Target, the recombination enhancement RecA-dependent nuclease: MRRPTHNEYGIQLDRNGYAPSIMPIDGFKCYKCQQWKPTERHEIFFGSGSKYNGRRDKSKQYGLWVPLCADCHRNAPDAVHNCAATRLWLEQDGQRHAMAYYHWTVADFRSRFYKNYLDITED

Starting nanobody, with both chains numbered sequentially: QVQLQESGGGLVQAGGSLRLSCAASGQTLSNYDVGWFRQAPGKEREFVALIRSSNGKTYYADSVQGRFTISRDNAETTVYLQMNSLKPEDTAVYYCAAIRRDSGYEEGSIGYWGQGTQVTVSS

Predicted structure:
């Protein structure tokens, strides 16, 4: 099965399945600590298991990724991978940006990511 | 693909100067933001300087402000780091990194990185 080359809006994906990020990023800055550091791409919505490519694959395809330094990504106690509160903060930030950028309702977001991370009612 | 090569490192006495170069094989860096980072033994890789492709604006770490200057050549094939008033604390491997303004998504780490050039400042 071939990997998609474009997302549903016709935006070209790179060879690893990423669209350009829609988040307000700078590739030389960590999105969380805002310091100038070497960074890695972090898919805002991650986890395995969906019939359509999983949350991680969709996060890539819709440009829902941010640059994080190693400490904020994986190493520190408050890193996204080590801290549920940090992960939720970023998921909420990502959902808000996705809904604004793509003009999605909560229902539209949930249909793609299978969860609502915000304290707002569904349409 | 962008392959970066740093050059110009070496041994120098405190108070001296070196000029580092960062060049891409067979192409320009005109659409790339280019930065210099450094890593001393046992320490994290830290930011040194950055030049923006869009407007040429430069940024410097506090520890090098006023002593180091980042610039591009007129053909935009090479980015330089002029290092003056060198101190033993500047001893490190210096890496250049390039991020294309509209891309940079080919690997997990963001940007293209050179292999580094050693700078050693003796007292």
């Amino acid at each position: 099965m071939r990997r998609p080359t474009h997302n549903e809006y016709g935006i070209q994906l790179d060879r690893n399945g990423y669209a350009p990020s829609i988040m307000p990023i700078d590739g030389f800055k960590c999105y969380k600590c805002q310091q100038w550091k070497p960074t890695e791409r972090h898919e805002i919505f991650f986890g395995s298991g969906s019939k359509y490519n999983g949350r991680r694959d969709k996060s890539k395809q819709y440009g829902l990724w941010v640059p994080l330094c190693a400490d904020c990504h994986r190493n520190a106690p408050d890193a996204v991978h080590n801290c549920a509160a940090t992960r939720l903060w970023l998921e909420q930030d990502g959902q808000r940006h996705a809904m604004a950028y793509y003009h999605w309702t909560v229902a539209d977001f949930r249909s793609r990511f299978y969860k609502n991370y915000l304290d707002i009612t569904e349409d | 693909q962008v392959q970066l090569q740093e050059s110009g490192g070496g041994l120098v006495q405190a108070g001296g100067s070196l000029r580092l170069s960062c060049a891409a094989s067979g192409q320009t860096l005109s659409n790339y933001d280019v930065g210099w980072f450094r890593q001393a033994p046992g320490k994290e890789r830290e930011f040194v300087a950055l030049i923006r492709s869009s407007n040429g604006k430069t940024y410097y770490a506090d520890s090098v402000q006023g002593r180091f200057t980042i610039s591009r050549d007129n053909a935009e094939t090479t980015v330089y780091l002029q290092m003056n008033s060198l101190k033993p604390e500047d001893t490190a491997v210096y890496y250049c990194a390039a991020i294309r303004r509209d891309s940079g998504y080919e690997e997990g780490s963001i940007g293209y990185w050179g292999q580094g050039t050693q700078v050693t400042v003796s007292s």

All structures and binding effects here come from computation, not from experiment.

## Variant 1: positions 54 and 58

S54→I and T58→K, both in the nanobody's CDR2, ranked far worse than the starting baseline. Neither original residue had touched the target consistently, yet the variant could not be placed with confidence. The contacts don't explain why.

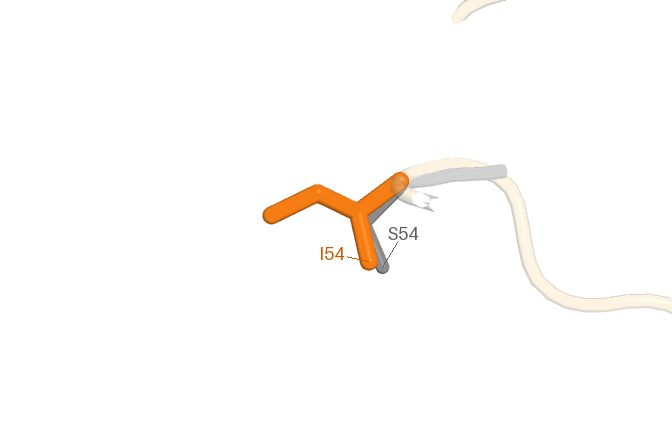
S54→I is overlaid on the earlier pose, with the old side chain gray, the new one orange, and no target residue (blue in close-ups) near enough to draw. Dashes in these pictures mark polar contacts in a single prediction; only those that persist from model to model count as bonds in the text.

## Variant 2: positions 108 and 110

The predicted effect of G108→E and I110→T in CDR3 was negative. G108 had formed a backbone hydrogen bond with target R41, whereas E108 only grazed target E40, an unpromising neighbor for another acid. T110 kept isoleucine's backbone bond to target T39 and added hydrogen bonds there, but lost target P67. The extra polar contacts apparently did not cover these losses.

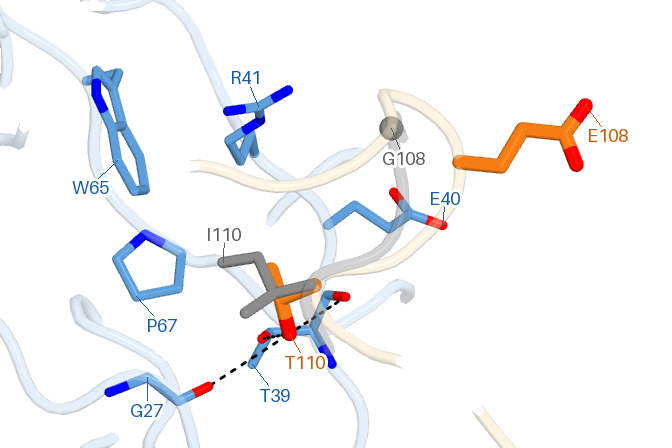
G108→E and I110→T are shown with target T39, E40, R41 and P67.

## Variant 3: positions 109 and 110

Pairing S109→N with I110→F in CDR3 was predicted to destabilize the complex greatly. S109 had only brushed the target, but I110 had nestled against target T39, E40, R41 and P67. No reliable pose emerged, possibly because an aromatic ring was too bulky for that space.

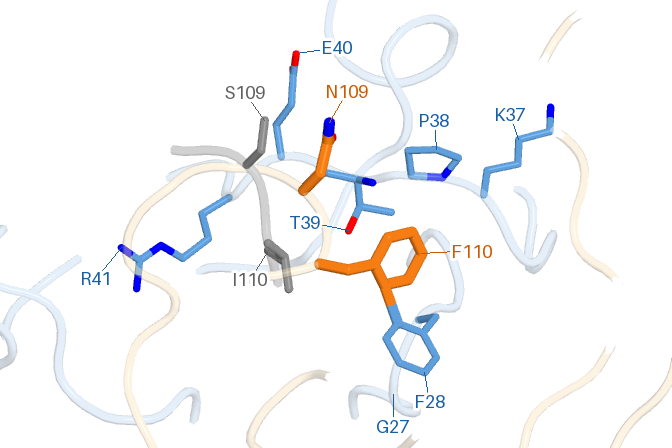
S109→N and I110→F appear beside target F28, T39, E40 and R41.

## Variant 4: positions 99 and 104

With I99→D and G104→L in CDR3, the design ranked better and became the baseline. I99 had rested against target G27 and F28, and D99 kept only F28. Leucine reached target D14, where glycine had offered no side chain.

Elsewhere, binder R101 gained hydrogen bonds to the backbone of target S21 and M23, and binder I110 picked up G27. Binder D33 lost its packing with F28, and binder Y105 its backbone bond to target R41. The benefit may have come from the loop settling differently, though neither swap could be credited alone.

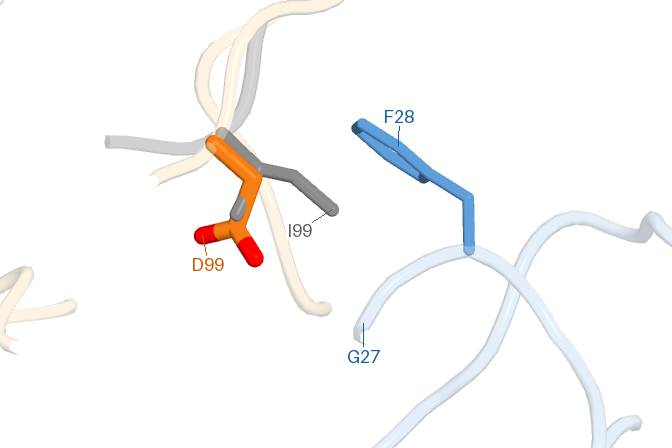
I99→D is shown next to target G27 and F28.

## Variant 5: positions 99 and 101

D99→L and R101→T in CDR3 had a negative predicted effect. Leucine touched target G27 as well as F28, but threonine made no lasting contact in place of arginine's bonds to target S21 and M23. Binder W113 also lost F28. Arginine's long reach and hydrogen-bond donors suit exposed backbone carbonyls, and threonine was probably too short to substitute.

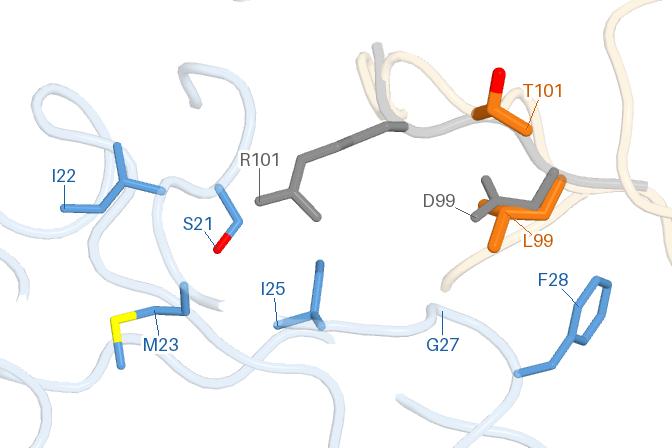
D99→L and R101→T are drawn with target S21, M23, G27 and F28.

## Variant 6: positions 98 and 111

The CDR3 swaps A98→E and G111→L ranked about level with the baseline and were not kept. Position 98 skimmed target F28 before and after, while leucine turned glycine's glancing contact into packing against target G27 and F28. Binder D33 regained F28, and binder D99 bonded to the G27 backbone but lay near the like-charged target D26. Meanwhile, binder R101 lost both backbone partners and binder Y105 left target R41, so gains and losses seemed to cancel.

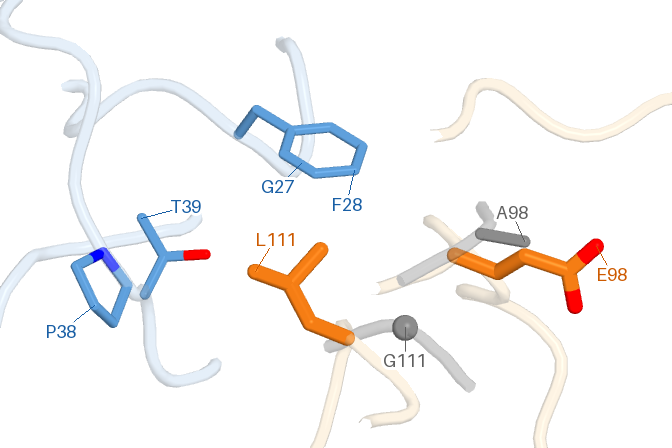
A98→E and G111→L are shown near target G27 and F28.

## Variant 7: positions 50 and 105

L50→I in CDR2 plus Y105→E in CDR3 gave a strongly negative predicted effect. Isoleucine preserved leucine's contacts with target F28 and W36. Glutamate traded tyrosine's packing against target R41 for a salt bridge to target R15. Binder E106 gained a backbone bond to R41, while binder R101 lost target S21. An exposed ion pair may have been a poor replacement for a ring lying against arginine.

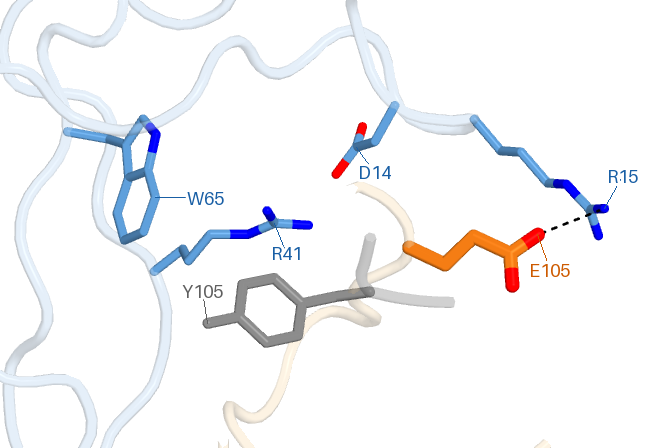
Y105→E appears with target D14, R15, R41 and W65.

## Variant 8: positions 99 and 110

Trimming CDR3 with D99→A and I110→A ranked much worse. A99 still met target F28, but A110 lost the backbone bond to target T39 and retained only faint contacts. Binder R101, L104 and Y105 also lost contacts with target S21, D14 and R41, respectively. This suggested that a larger side chain at 110 helped seat the whole loop.

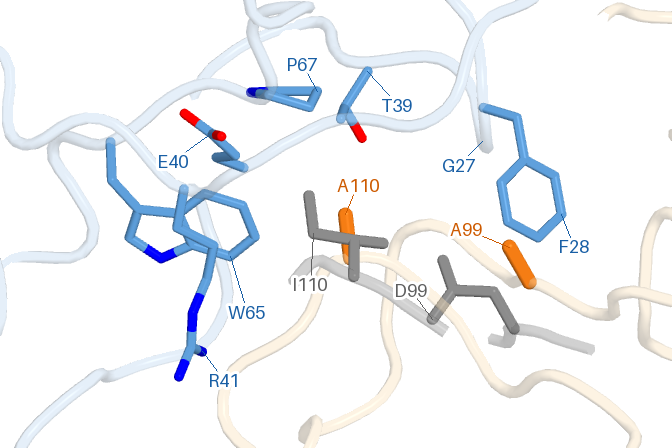
D99→A and I110→A are drawn beside target F28, T39, R41 and P67.

## Variant 9: positions 104 and 110

L104→G and I110→A in CDR3 were predicted to be heavily destabilizing. They removed the leucine touching target D14 and most of the side chain lying along target T39 to R41, and the pose became uncertain. Both variants containing A110 had now fallen steeply, although each included a second swap.

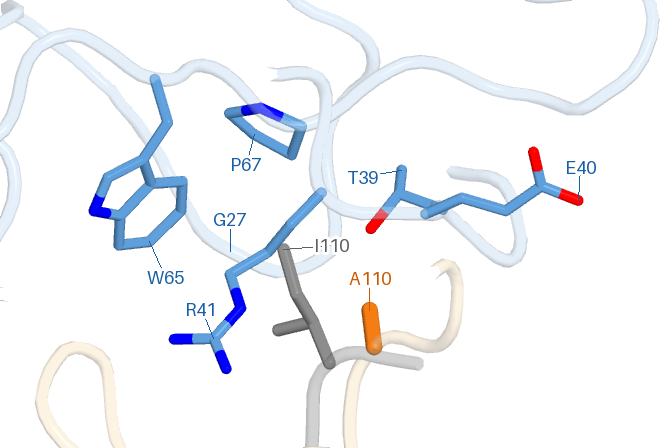
I110→A is shown with target G27, T39, E40, R41 and P67.

## Variant 10: positions 33 and 59

Combining D33→Y in CDR1 with Y59→F in CDR2 ranked far below the baseline. D33 had sat near target D26, so removing its charge might have looked helpful, and Y59 had leaned on target W36. Without a dependable pose, it was unclear whether the added bulk at 33 or the missing hydroxyl at 59 mattered.

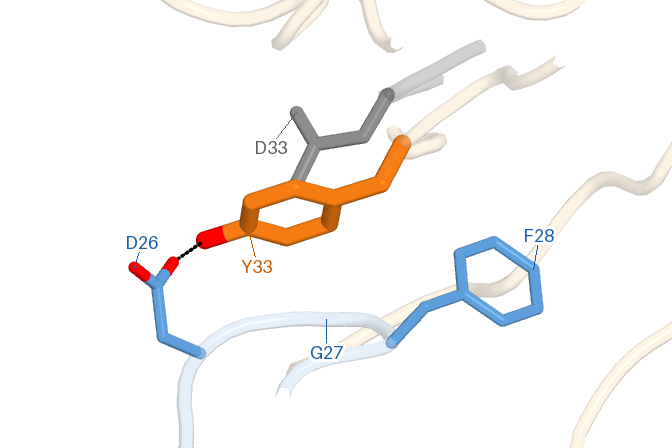
D33→Y appears next to target D26, G27 and F28.

## Variant 11: positions 101 and 111

For R101→F with G111→S in CDR3, the predicted effect was sharply negative. G111 had made only slight contact with target F28, and the variant found no convincing placement. Phenylalanine's ring cannot donate the hydrogen bonds that arginine gave target S21 and M23, making it the likelier cause.

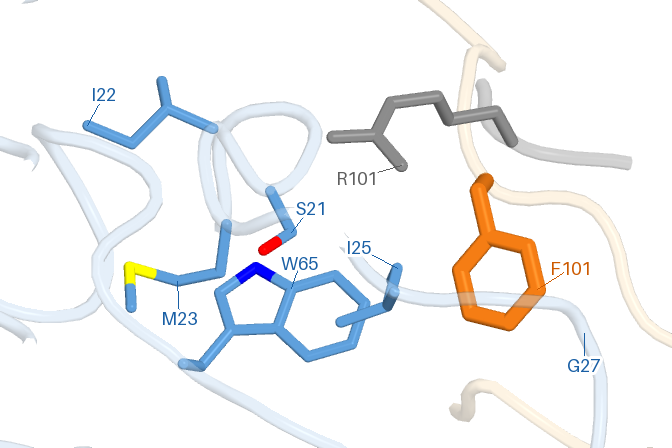
R101→F is drawn with target S21, I22 and M23.

## Variant 12: positions 52 and 110

R52→K in CDR2 and I110→V in CDR3 were together predicted to stabilize the complex, making this the new baseline. Lysine maintained the salt bridge to target D26. Valine kept the backbone bond to target T39 and the packing against G27 and T39, with less reach toward R41 and P67. Both swaps conserved the chemistry, but no new contact explained the gain.

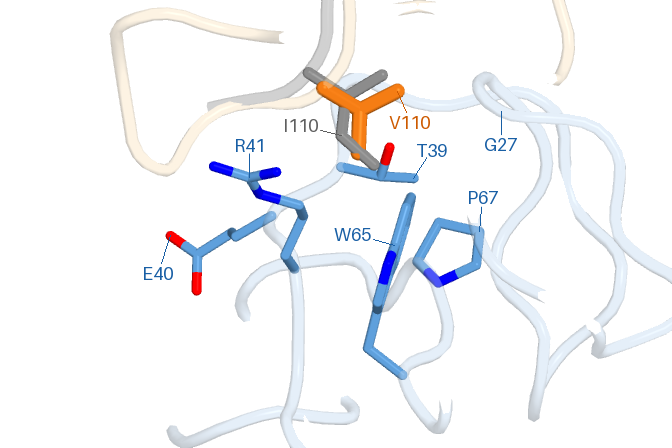
I110→V is shown among target G27, T39, E40, R41 and P67.

## Variant 13: positions 107 and 108

The CDR3 pair E107→Q and G108→M ranked better and was carried forward as the baseline. Both positions kept their backbone bonds to target R41, and binder L104 gained contact with target P20. Position 108 evidently had room for a side chain. Since E108 had appeared in a worse variant, less negative charge near target E40 and E43 may have helped.

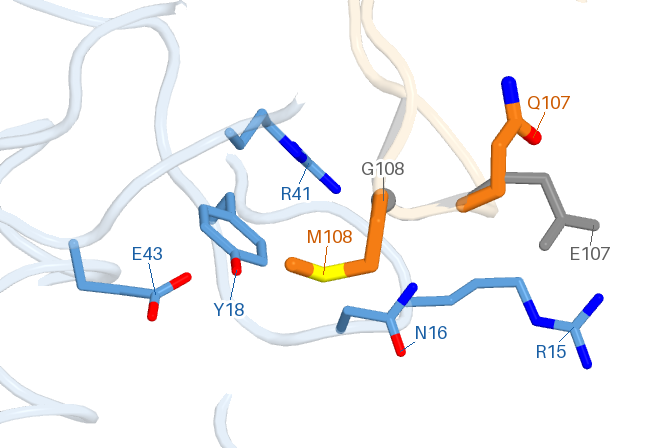
E107→Q and G108→M are drawn with target R15, N16, R41 and E43.

## Variant 14: positions 58 and 110

T58→K in CDR2 and V110→F in CDR3 had a large negative predicted effect. T58 had made no regular contact, while V110 had fitted against target G27, T39 and E40. The model gave no trustworthy pose. Crowding at 110 was plausible, but K58 had also appeared in an earlier steep drop.

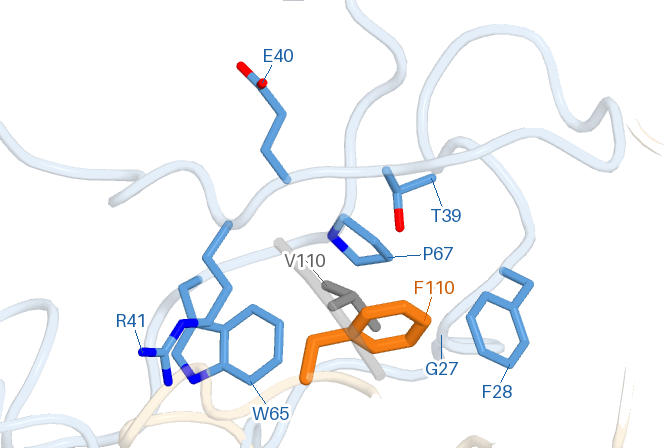
V110→F is overlaid on the earlier pose beside target G27, T39, E40 and R41.

## Variant 15: positions 97 and 101

A97→I and R101→H in CDR3 were predicted to destabilize the complex severely. The binding pose was left unresolved. Isoleucine may have crowded target F28, which alanine already touched, and histidine may have fallen short of arginine's partners, target S21 and M23.

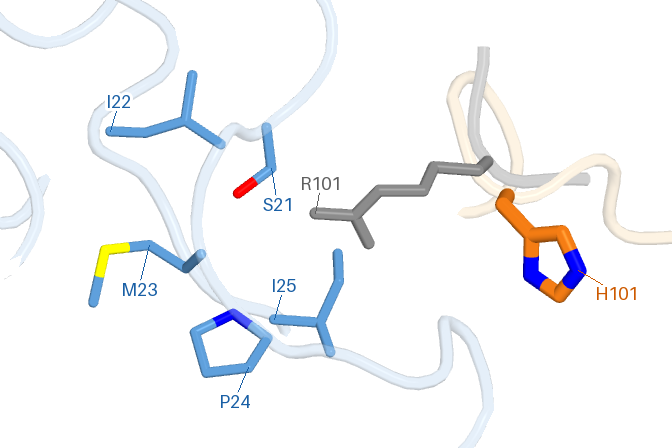
R101→H is laid onto the earlier pose near target S21, I22 and M23.

## Variant 16: positions 101 and 110

With R101→T and V110→N in CDR3, the variant ranked far worse. Threonine again lost the bonds to target S21 and M23. Asparagine lost valine's backbone bond to target T39 and only skimmed T39 and E40. The pose shifted, pulling binder L104 from target Q12 and D14 and breaking binder Y105's backbone bond to D14. Weakening two anchors at once probably let the loop slip.

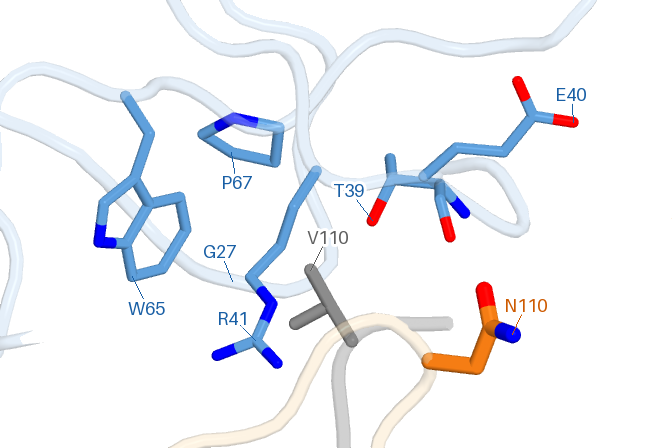
V110→N is shown with target G27, T39, E40 and R41.

## The resulting design

Variant 13 was the best overall and ranked far better than the start, with a confidently predicted interface. It carried R52→K, I99→D, G104→L, E107→Q, G108→M and I110→V.

Final sequence: QVQLQESGGGLVQAGGSLRLSCAASGQTLSNYDVGWFRQAPGKEREFVALIKSSNGKTYYADSVQGRFTISRDNAETTVYLQMNSLKPEDTAVYYCAADRRDSLYEQMSVGYWGQGTQVTVSS

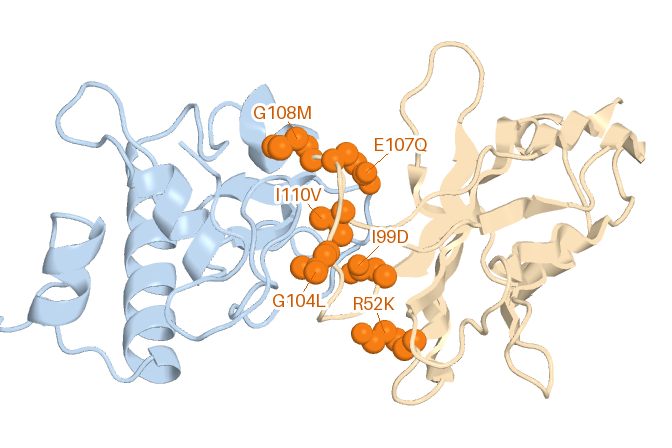
The whole final complex has the target in pale blue, the binder in pale orange and the changed side chains as orange spheres.

## What the target wants

The predictions favor a CDR3 whose backbone bonds to target T39 and R41 through positions 107, 108 and 110. They favor a branched, nonpolar valine or isoleucine at 110, and arginine at 101 to reach the backbone of target S21 and M23. Binder L104 covers target Q12, D14 and P20, Y105 lies against target R41 and W65, and E106 pairs with target R15. Neutral residues appear to suit 107 and 108.

Target F28, W36 and P38 call for a largely nonpolar surface, supplied by binder F37, F47, L50, Y59, A97 and W113. A positive side chain at 52 complements target D26.

The predictions argue against alanine, phenylalanine or polar residues at 110, replacing R101, and glutamate at 105 or 108. Extra bulk at 33 or 97 and lysine at 58 also look risky. Because every swap came paired with another, these single-position preferences remain inferences.